Interviewer: What is the target, and where does the binder sit?

Designer: It is an archaeal VapC ribonuclease, possibly just one domain. A nanobody is modelled against a largely helical patch that mixes hydrophobic and charged side chains.

Interviewer: The target sequence is: MIAVDSNIWIYYLDPTTEEHEKVKSELERVILSEEILTSTIIWMEVSHYLFKVSRLPRGELGGMIKKLLRLSTLRVADFDFAMLNESLDMLSERYRGRIGGRDATILAMMQDFGVKRIMTHDKGFKGLGLEVIDPV

The starting nanobody is: QVQLVESGGGLVQPGGSLRLSCAASGFTLSNYVMSWVRQAPGEGFEWVSSILPLGSTHDGDSAKGRFTTSRDDAKNTLYLQMSNLQPEDTGVYYCATIGRRDGPLGYGSWGQGTQVTVSS

Predicted structure:
Amino acid sequence: MIAVDSNIWIYYLDPTTEEHEKVKSELERVILSEEILTSTIIWMEVSHYLFKVSRLPRGELGGMIKKLLRLSTLRVADFDFAMLNESLDMLSERYRGRIGGRDATILAMMQDFGVKRIMTHDKGFKGLGLEVIDPV
Amino acid sequence: QVQLVESGGGLVQPGGSLRLSCAASGFTLSNYVMSWVRQAPGEGFEWVSSILPLGSTHDGDSAKGRFTTSRDDAKNTLYLQMSNLQPEDTGVYYCATIGRRDGPLGYGSWGQGTQVTVSS
Repeated sequence: MIAVDSNIWIYYLDPTTEEHEKVKSELERVILSEEILTSTIIWMEVSHYLFKVSRLPRGELGGMIKKLLRLSTLRVADFDFAMLNESLDMLSERYRGRIGGRDATILAMMQDFGVKRIMTHDKGFKGLGLEVIDPV
Repeated sequence: QVQLVESGGGLVQPGGSLRLSCAASGFTLSNYVMSWVRQAPGEGFEWVSSILPLGSTHDGDSAKGRFTTSRDDAKNTLYLQMSNLQPEDTGVYYCATIGRRDGPLGYGSWGQGTQVTVSS
């Protein structure tokens, strides 16, 4: 199981980004080969970006996102009150000064599921004892 | 109620072509990763190709350059166009889903298969 960061989903779903083709190739390989860990809060971030920048009709964009979220190889975690508290512990104690709030939500999710691998273009995950895969 | 039915297999000479069909009922094909998988006599399963919900296709090494996977969403049907067939392509060809979440569908759902025989 691998976690996939919001920037990877954004590059996959926005073909106008220069990262799109590299990300598409690697992410689709992962979709075919293993379970992907993601969360409701990641997809609010992804959706916020895409609805701001996409030229697709909004109904079409929303349908595409919902189709992806139904993939049986996606494990979609709810970002609940317990996970918020874990994220705050990471910000204030475990990773104090080393990560931002967005990264803390992902790390909390990964901890809850015992996941040590992440696909991301964010360098902030390096040096945290994780296997970081950057397809770009 | 979920069904996958393969058809279009048969006997063909080396270098020949076949088009396999997989008719789905009880679910919408385009909501799933759909795969073609084959089994040669006395061997394990080999992944042939997949099509993702957004329409991208991915081919296994044996399929590259010879086989084309497609989907007709209006007919809820998956296709495998095979060309330049060789005796090594002989086997039973299945369409399958490769996972599901929270539905009656498709964690390892397989059709019954269609026989492809390449022989002179």

How should we read the results?

Designer: The structures and binding effects come from a prediction model, so they are presumably sensible guesses rather than measurements. Numbering runs sequentially along each chain, not by an antibody scheme. Each design is compared with the incumbent, the best so far.

Interviewer: What happens with binder histidine 58 to isoleucine and isoleucine 98 to aspartate?

Designer: His58 in CDR2 hydrogen-bonds to target Glu28, and both it and CDR3's Ile98 lie against target Leu32. Computed binding goes down, and no reliable pose emerges. Losing the bond or putting a charge beside leucine could be responsible.

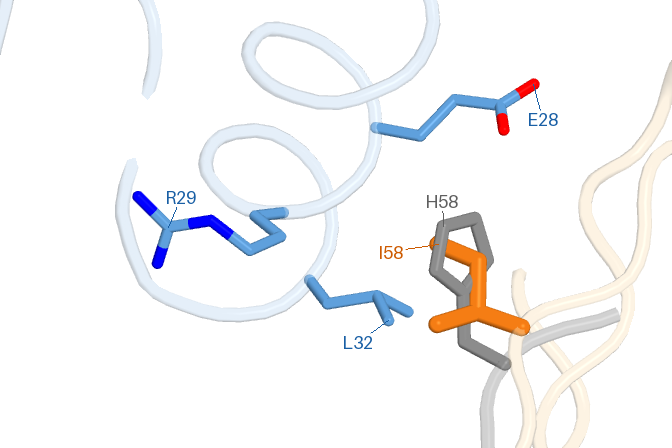
Histidine 58 to isoleucine near target Glu28, Arg29 and Leu32, with the old side chain gray, the new orange and the target blue. Each close-up shows one of several predicted models, with close polar atoms joined by dashes; only those that persist from model to model count as bonds in the text.

Interviewer: And serine 56 to phenylalanine with glycine 99 to leucine?

Designer: Ser56 in CDR2 hydrogen-bonds to target Lys24 and Glu28; Gly99 in CDR3 grazes target Ser72. This is a poorer predicted binder, with uncertain placement. Both edits add bulk, and phenylalanine cannot make serine's bonds, which may matter.

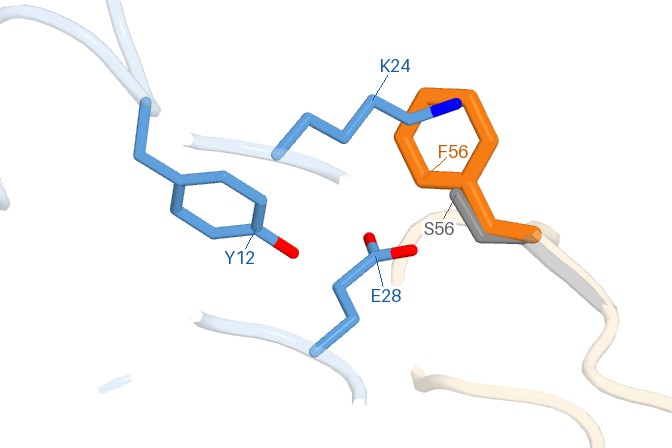
Serine 56 to phenylalanine, overlaid on the earlier pose, near target Tyr12, Lys24 and Glu28.

Interviewer: What about glycine 99 to serine and tyrosine 107 to phenylalanine?

Designer: Gly99 has that glancing contact, and Tyr107, also in CDR3, has no lasting one. The pair is predicted to be neutral, so the incumbent stays. Neither gains contacts, though binder Arg71 now approaches the similarly charged target Lys67.

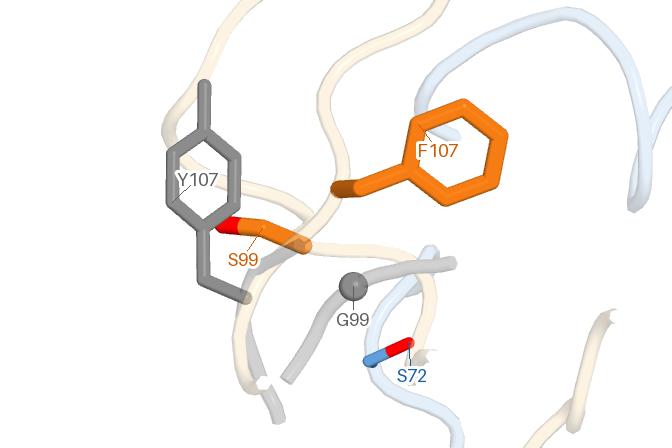
Glycine 99 to serine and tyrosine 107 to phenylalanine, with target Ser72.

Interviewer: Proline 53 to glutamate, with arginine 100 to lysine?

Designer: Pro53 in CDR2 rests against target Lys67 and Leu71, while Arg100 in CDR3 brushes Ser72. The design is expected to be a weaker binder and cannot be placed reliably. Perhaps glutamate suits the leucine's surroundings poorly.

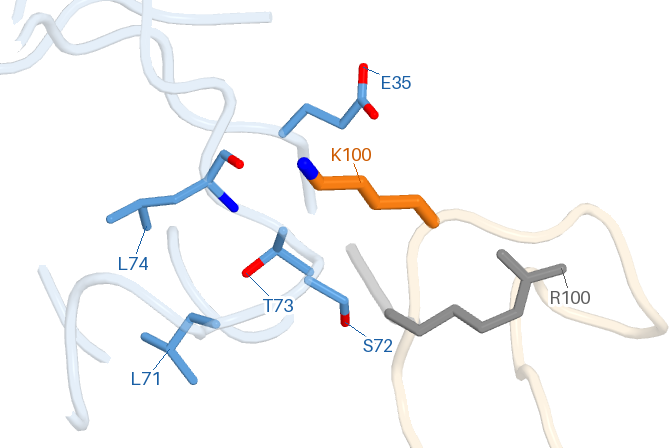
Arginine 100 to lysine, overlaid on the earlier pose, near target Glu35 and Ser72.

Interviewer: Serine 50 to threonine and arginine 101 to lysine?

Designer: Ser50 in CDR2 just reaches target Leu32; Arg101 in CDR3 has no consistent partner. The edits are predicted to be deleterious, leaving no dependable pose. These sparse contacts do not explain why.

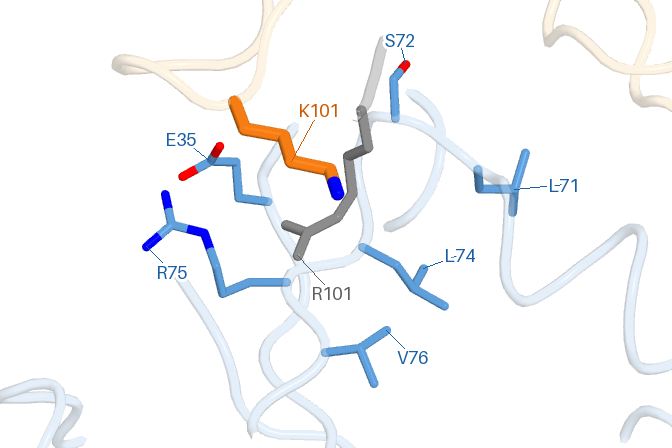
Arginine 101 to lysine, overlaid on the earlier pose, near target Glu35, Ser72 and Arg75.

Interviewer: What does leucine 105 to isoleucine do alone?

Designer: Leu105 in CDR3 makes no regular target contact. Computed binding is essentially unchanged, and the edit is dropped. Ile105 meets target Glu34, Glu35 and Thr73, but binder Arg71 again nears target Lys67, possibly offsetting that.

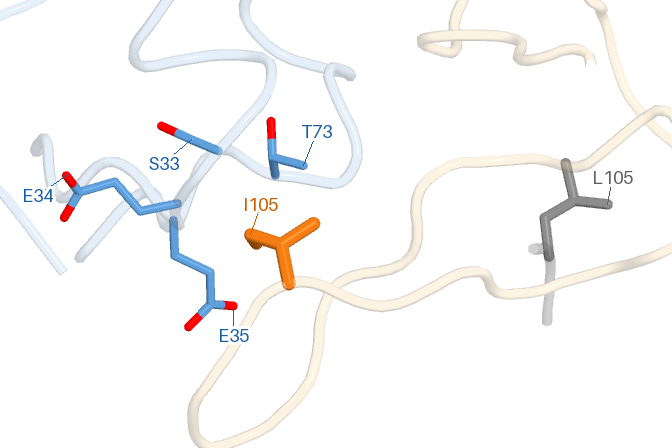
Leucine 105 to isoleucine near target Glu34, Glu35 and Thr73, with the old binder overlaid on the new pose.

Interviewer: And serine 56 to tyrosine?

Designer: That replaces the hydroxyl bonding to target Lys24 and Glu28. The design is inferior by the score, without a trustworthy pose. Tyrosine has a hydroxyl too, but probably holds it too far out.

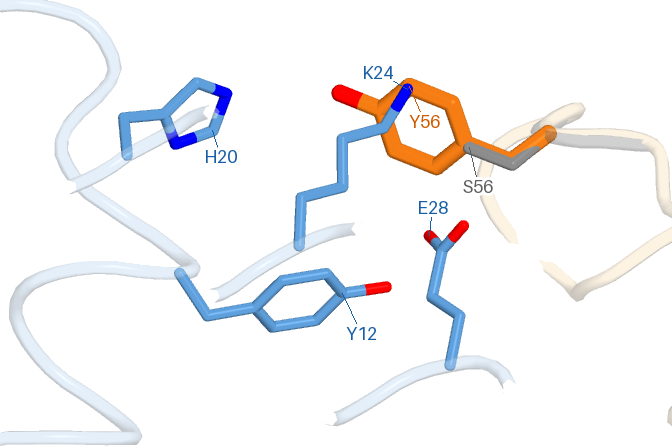
Serine 56 to tyrosine, overlaid on the earlier pose, near target Lys24 and Glu28.

Interviewer: How about proline 53 to threonine with serine 56 to glycine?

Designer: The proline touches target Lys67 and Leu71, and the serine bonds to Lys24 and Glu28. Computed binding falls, and the placement is unclear. Losing proline and adding glycine may loosen CDR2, besides removing serine's bonds.

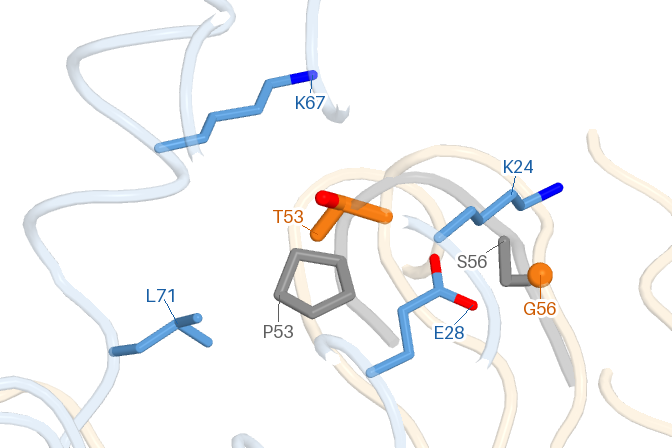
Proline 53 to threonine and serine 56 to glycine, with target Lys24, Glu28, Lys67 and Leu71.

Interviewer: Asparagine 31 to aspartate, with proline 104 to arginine?

Designer: Asn31 in CDR1 hydrogen-bonds to target Arg70; Pro104 in CDR3 has no stable contact. The pair is predicted to be beneficial, giving a new incumbent. Asp31 forms a salt bridge with target Arg70, and Arg104 skims target Glu35. Binder Arg100 and Leu105 now reach target Thr73, and Leu105 also Glu35, while binder Ile98 leaves target Leu32. Complementary charges plausibly help, though neither edit is isolated.

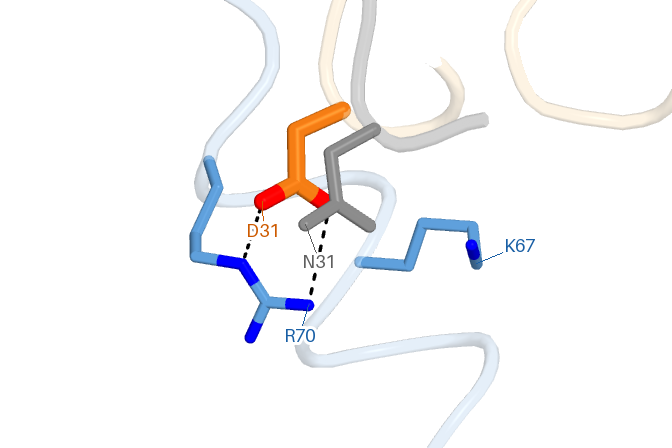
Asparagine 31 to aspartate, with target Lys67 and Arg70.

Interviewer: Leucine 54 to tyrosine and aspartate 102 to tyrosine?

Designer: Leu54 in CDR2 nestles among target Tyr12, Met64 and Leu68; Asp102 in CDR3 lacks a steady partner. This is a poorer predicted binder, with no convincing pose. Burying a hydroxyl in that hydrophobic pocket may be costly.

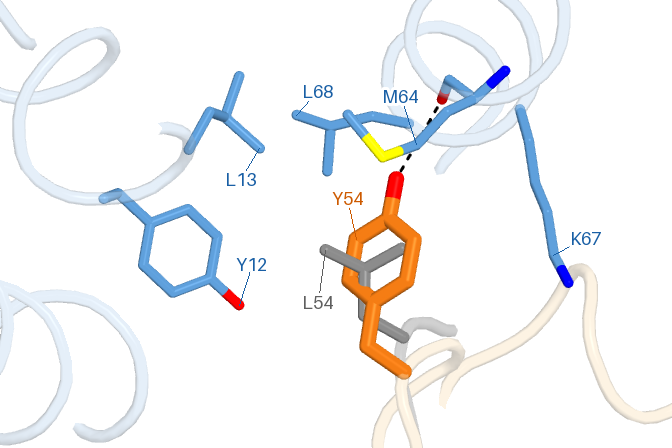
Leucine 54 to tyrosine, with target Tyr12, Met64 and Leu68.

Interviewer: Serine 30 to asparagine, with serine 56 to threonine?

Designer: In the incumbent, CDR1's Ser30 hydrogen-bonds to target Lys67, and Ser56 to target Lys24 and Glu28. Computed binding goes down. Asn30 hardly reaches Lys67, and Thr56 keeps Glu28 but loses Lys24, so the missing lysine bonds are a likely cause.

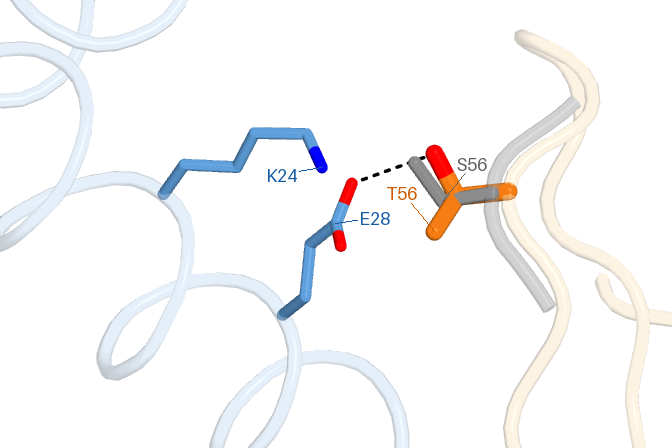
Serine 56 to threonine, with target Lys24 and Glu28.

Interviewer: Leucine 54 to phenylalanine and histidine 58 to tryptophan?

Designer: Leu54 occupies the target's Tyr12, Met64 and Leu68 pocket; His58 bonds to target Glu28 and touches Leu32. The design is superior by the score, and both edits are kept. Phe54 adds target Leu13 and Lys67. Trp58 retains the bond while spreading over target Ser25, Glu28, Arg29 and Leu32. The larger side chains probably bury more surface, though their shares are unknown.

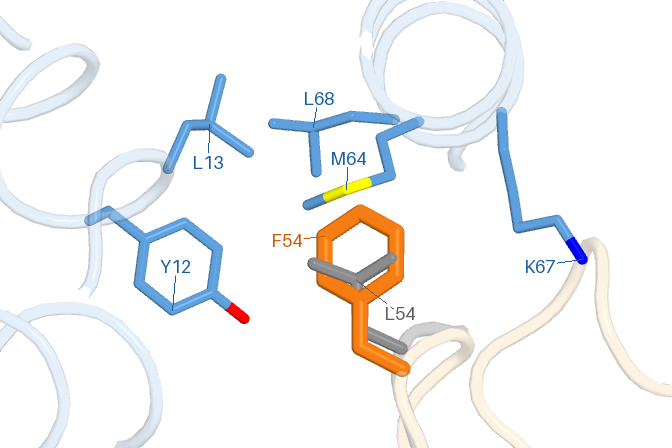
Leucine 54 to phenylalanine, with target Tyr12, Leu13, Met64, Lys67 and Leu68.

Interviewer: Phenylalanine 54 to arginine, with leucine 105 to isoleucine?

Designer: Phe54 fills that pocket, and Leu105 now lies along target Ser33, Glu34, Glu35 and Thr73. A weaker binder is expected. Ile105 keeps those partners, but Arg54 retains only target Tyr12 and Leu13, and binder Pro53 loses target Lys67. The pocket seems unsuited to a charge.

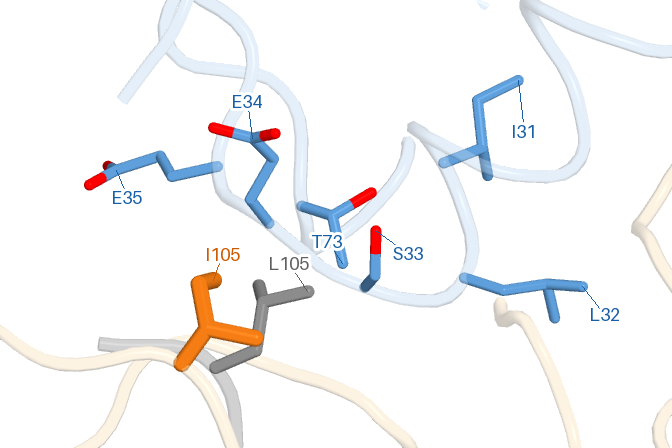
Leucine 105 to isoleucine, with target Ser33, Glu34, Glu35 and Thr73.

Interviewer: Valine 33 to histidine and phenylalanine 54 to tryptophan?

Designer: Val33 in CDR1 lightly touches target Ile31, Leu32 and Leu71, while Phe54 sits in its pocket. The edits are predicted to be deleterious. His33 leans on target Leu32. Trp54 hydrogen-bonds to target Tyr12 and Glu28 and reaches Ile31 and Leu71, but gives up Leu13, Met64 and Lys67. Binder Leu52 and Pro53 also lose contacts, suggesting that the added bulk displaces CDR2.

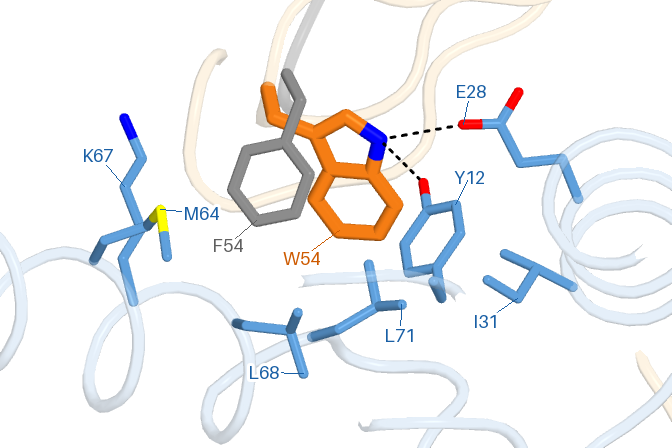
Phenylalanine 54 to tryptophan, with target Tyr12, Glu28, Ile31 and Leu68.

Interviewer: Proline 53 to isoleucine, with leucine 105 to isoleucine?

Designer: Pro53 contacts target Lys67 and Leu71; Leu105 covers target Ser33 through Glu35, plus Thr73. Computed binding goes up, and this becomes the incumbent. Ile53 trades target Leu71 for Leu68, while Ile105 keeps the same partners. Hydrophobic packing at 53 may explain it, consistent with the glutamate and threonine designs, but that edit is never seen alone.

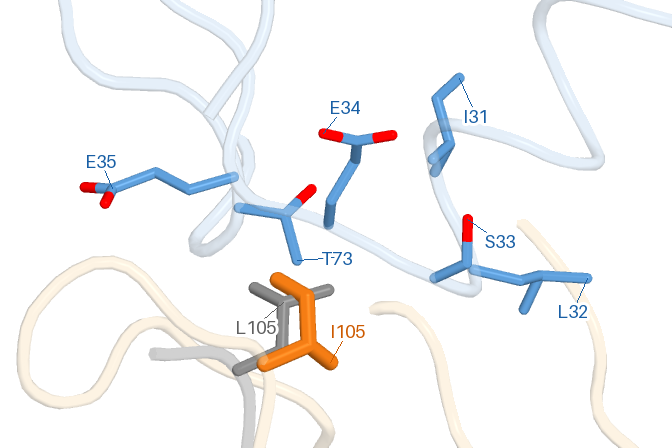
Leucine 105 to isoleucine beside target Ser33, Glu34, Glu35 and Thr73.

Interviewer: And tyrosine 32 to aspartate?

Designer: Tyr32 in CDR1 only grazes target Ser72. This is a better predicted binder, and the edit is kept. Asp32 hydrogen-bonds to that serine's backbone and side chain, probably because a short carboxylate fits where the ring cannot. Binder Ser50 gains target Leu32 and binder Ile98 gains target Thr73, while binder Arg100 and Ile105 lose packing against target Thr73 and Glu35, respectively.

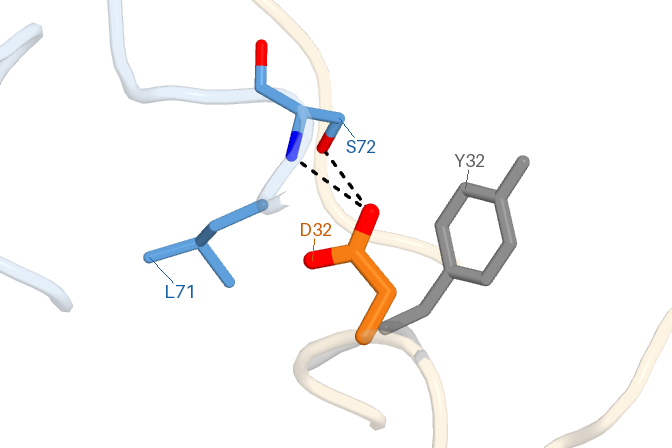
Tyrosine 32 to aspartate, with target Leu71 and Ser72.

Interviewer: Which design is best overall?

Designer: That last one: QVQLVESGGGLVQPGGSLRLSCAASGFTLSDDVMSWVRQAPGEGFEWVSSILIFGSTWDGDSAKGRFTTSRDDAKNTLYLQMSNLQPEDTGVYYCATIGRRDGRIGYGSWGQGTQVTVSS

It carries Asp31, Asp32, Ile53, Phe54, Trp58, Arg104 and Ile105. It is a far better predicted binder than the start, with moderate confidence in its interface. Asp31's earlier salt bridge is no longer among the main contacts.

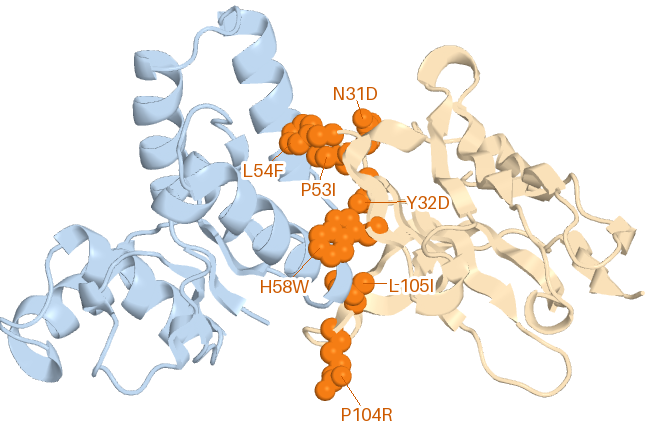
The final complex, with the target pale blue, the binder pale orange and side chains that differ from the start as orange spheres.

Interviewer: So what does this target want from a binder?

Designer: The predictions favor a hydrophobic CDR2: Leu52 against target Ile31 and Leu32, Ile53 against target Lys67 and Leu68, and Phe54 among target Tyr12, Leu13 and Met64. Beside these, a small serine at 56 and a broad tryptophan at 58 hydrogen-bond to target Glu28.

Around that core, they favor polar partners: binder Ser30 for target Lys67, Asp32 for target Ser72, and Arg100 for target Glu35, with binder Ile105 covering the neighboring surface. They disfavor designs that replace Ser56, put tyrosine, arginine or tryptophan at 54, or put glutamate or threonine at 53, although most of that evidence comes from paired edits.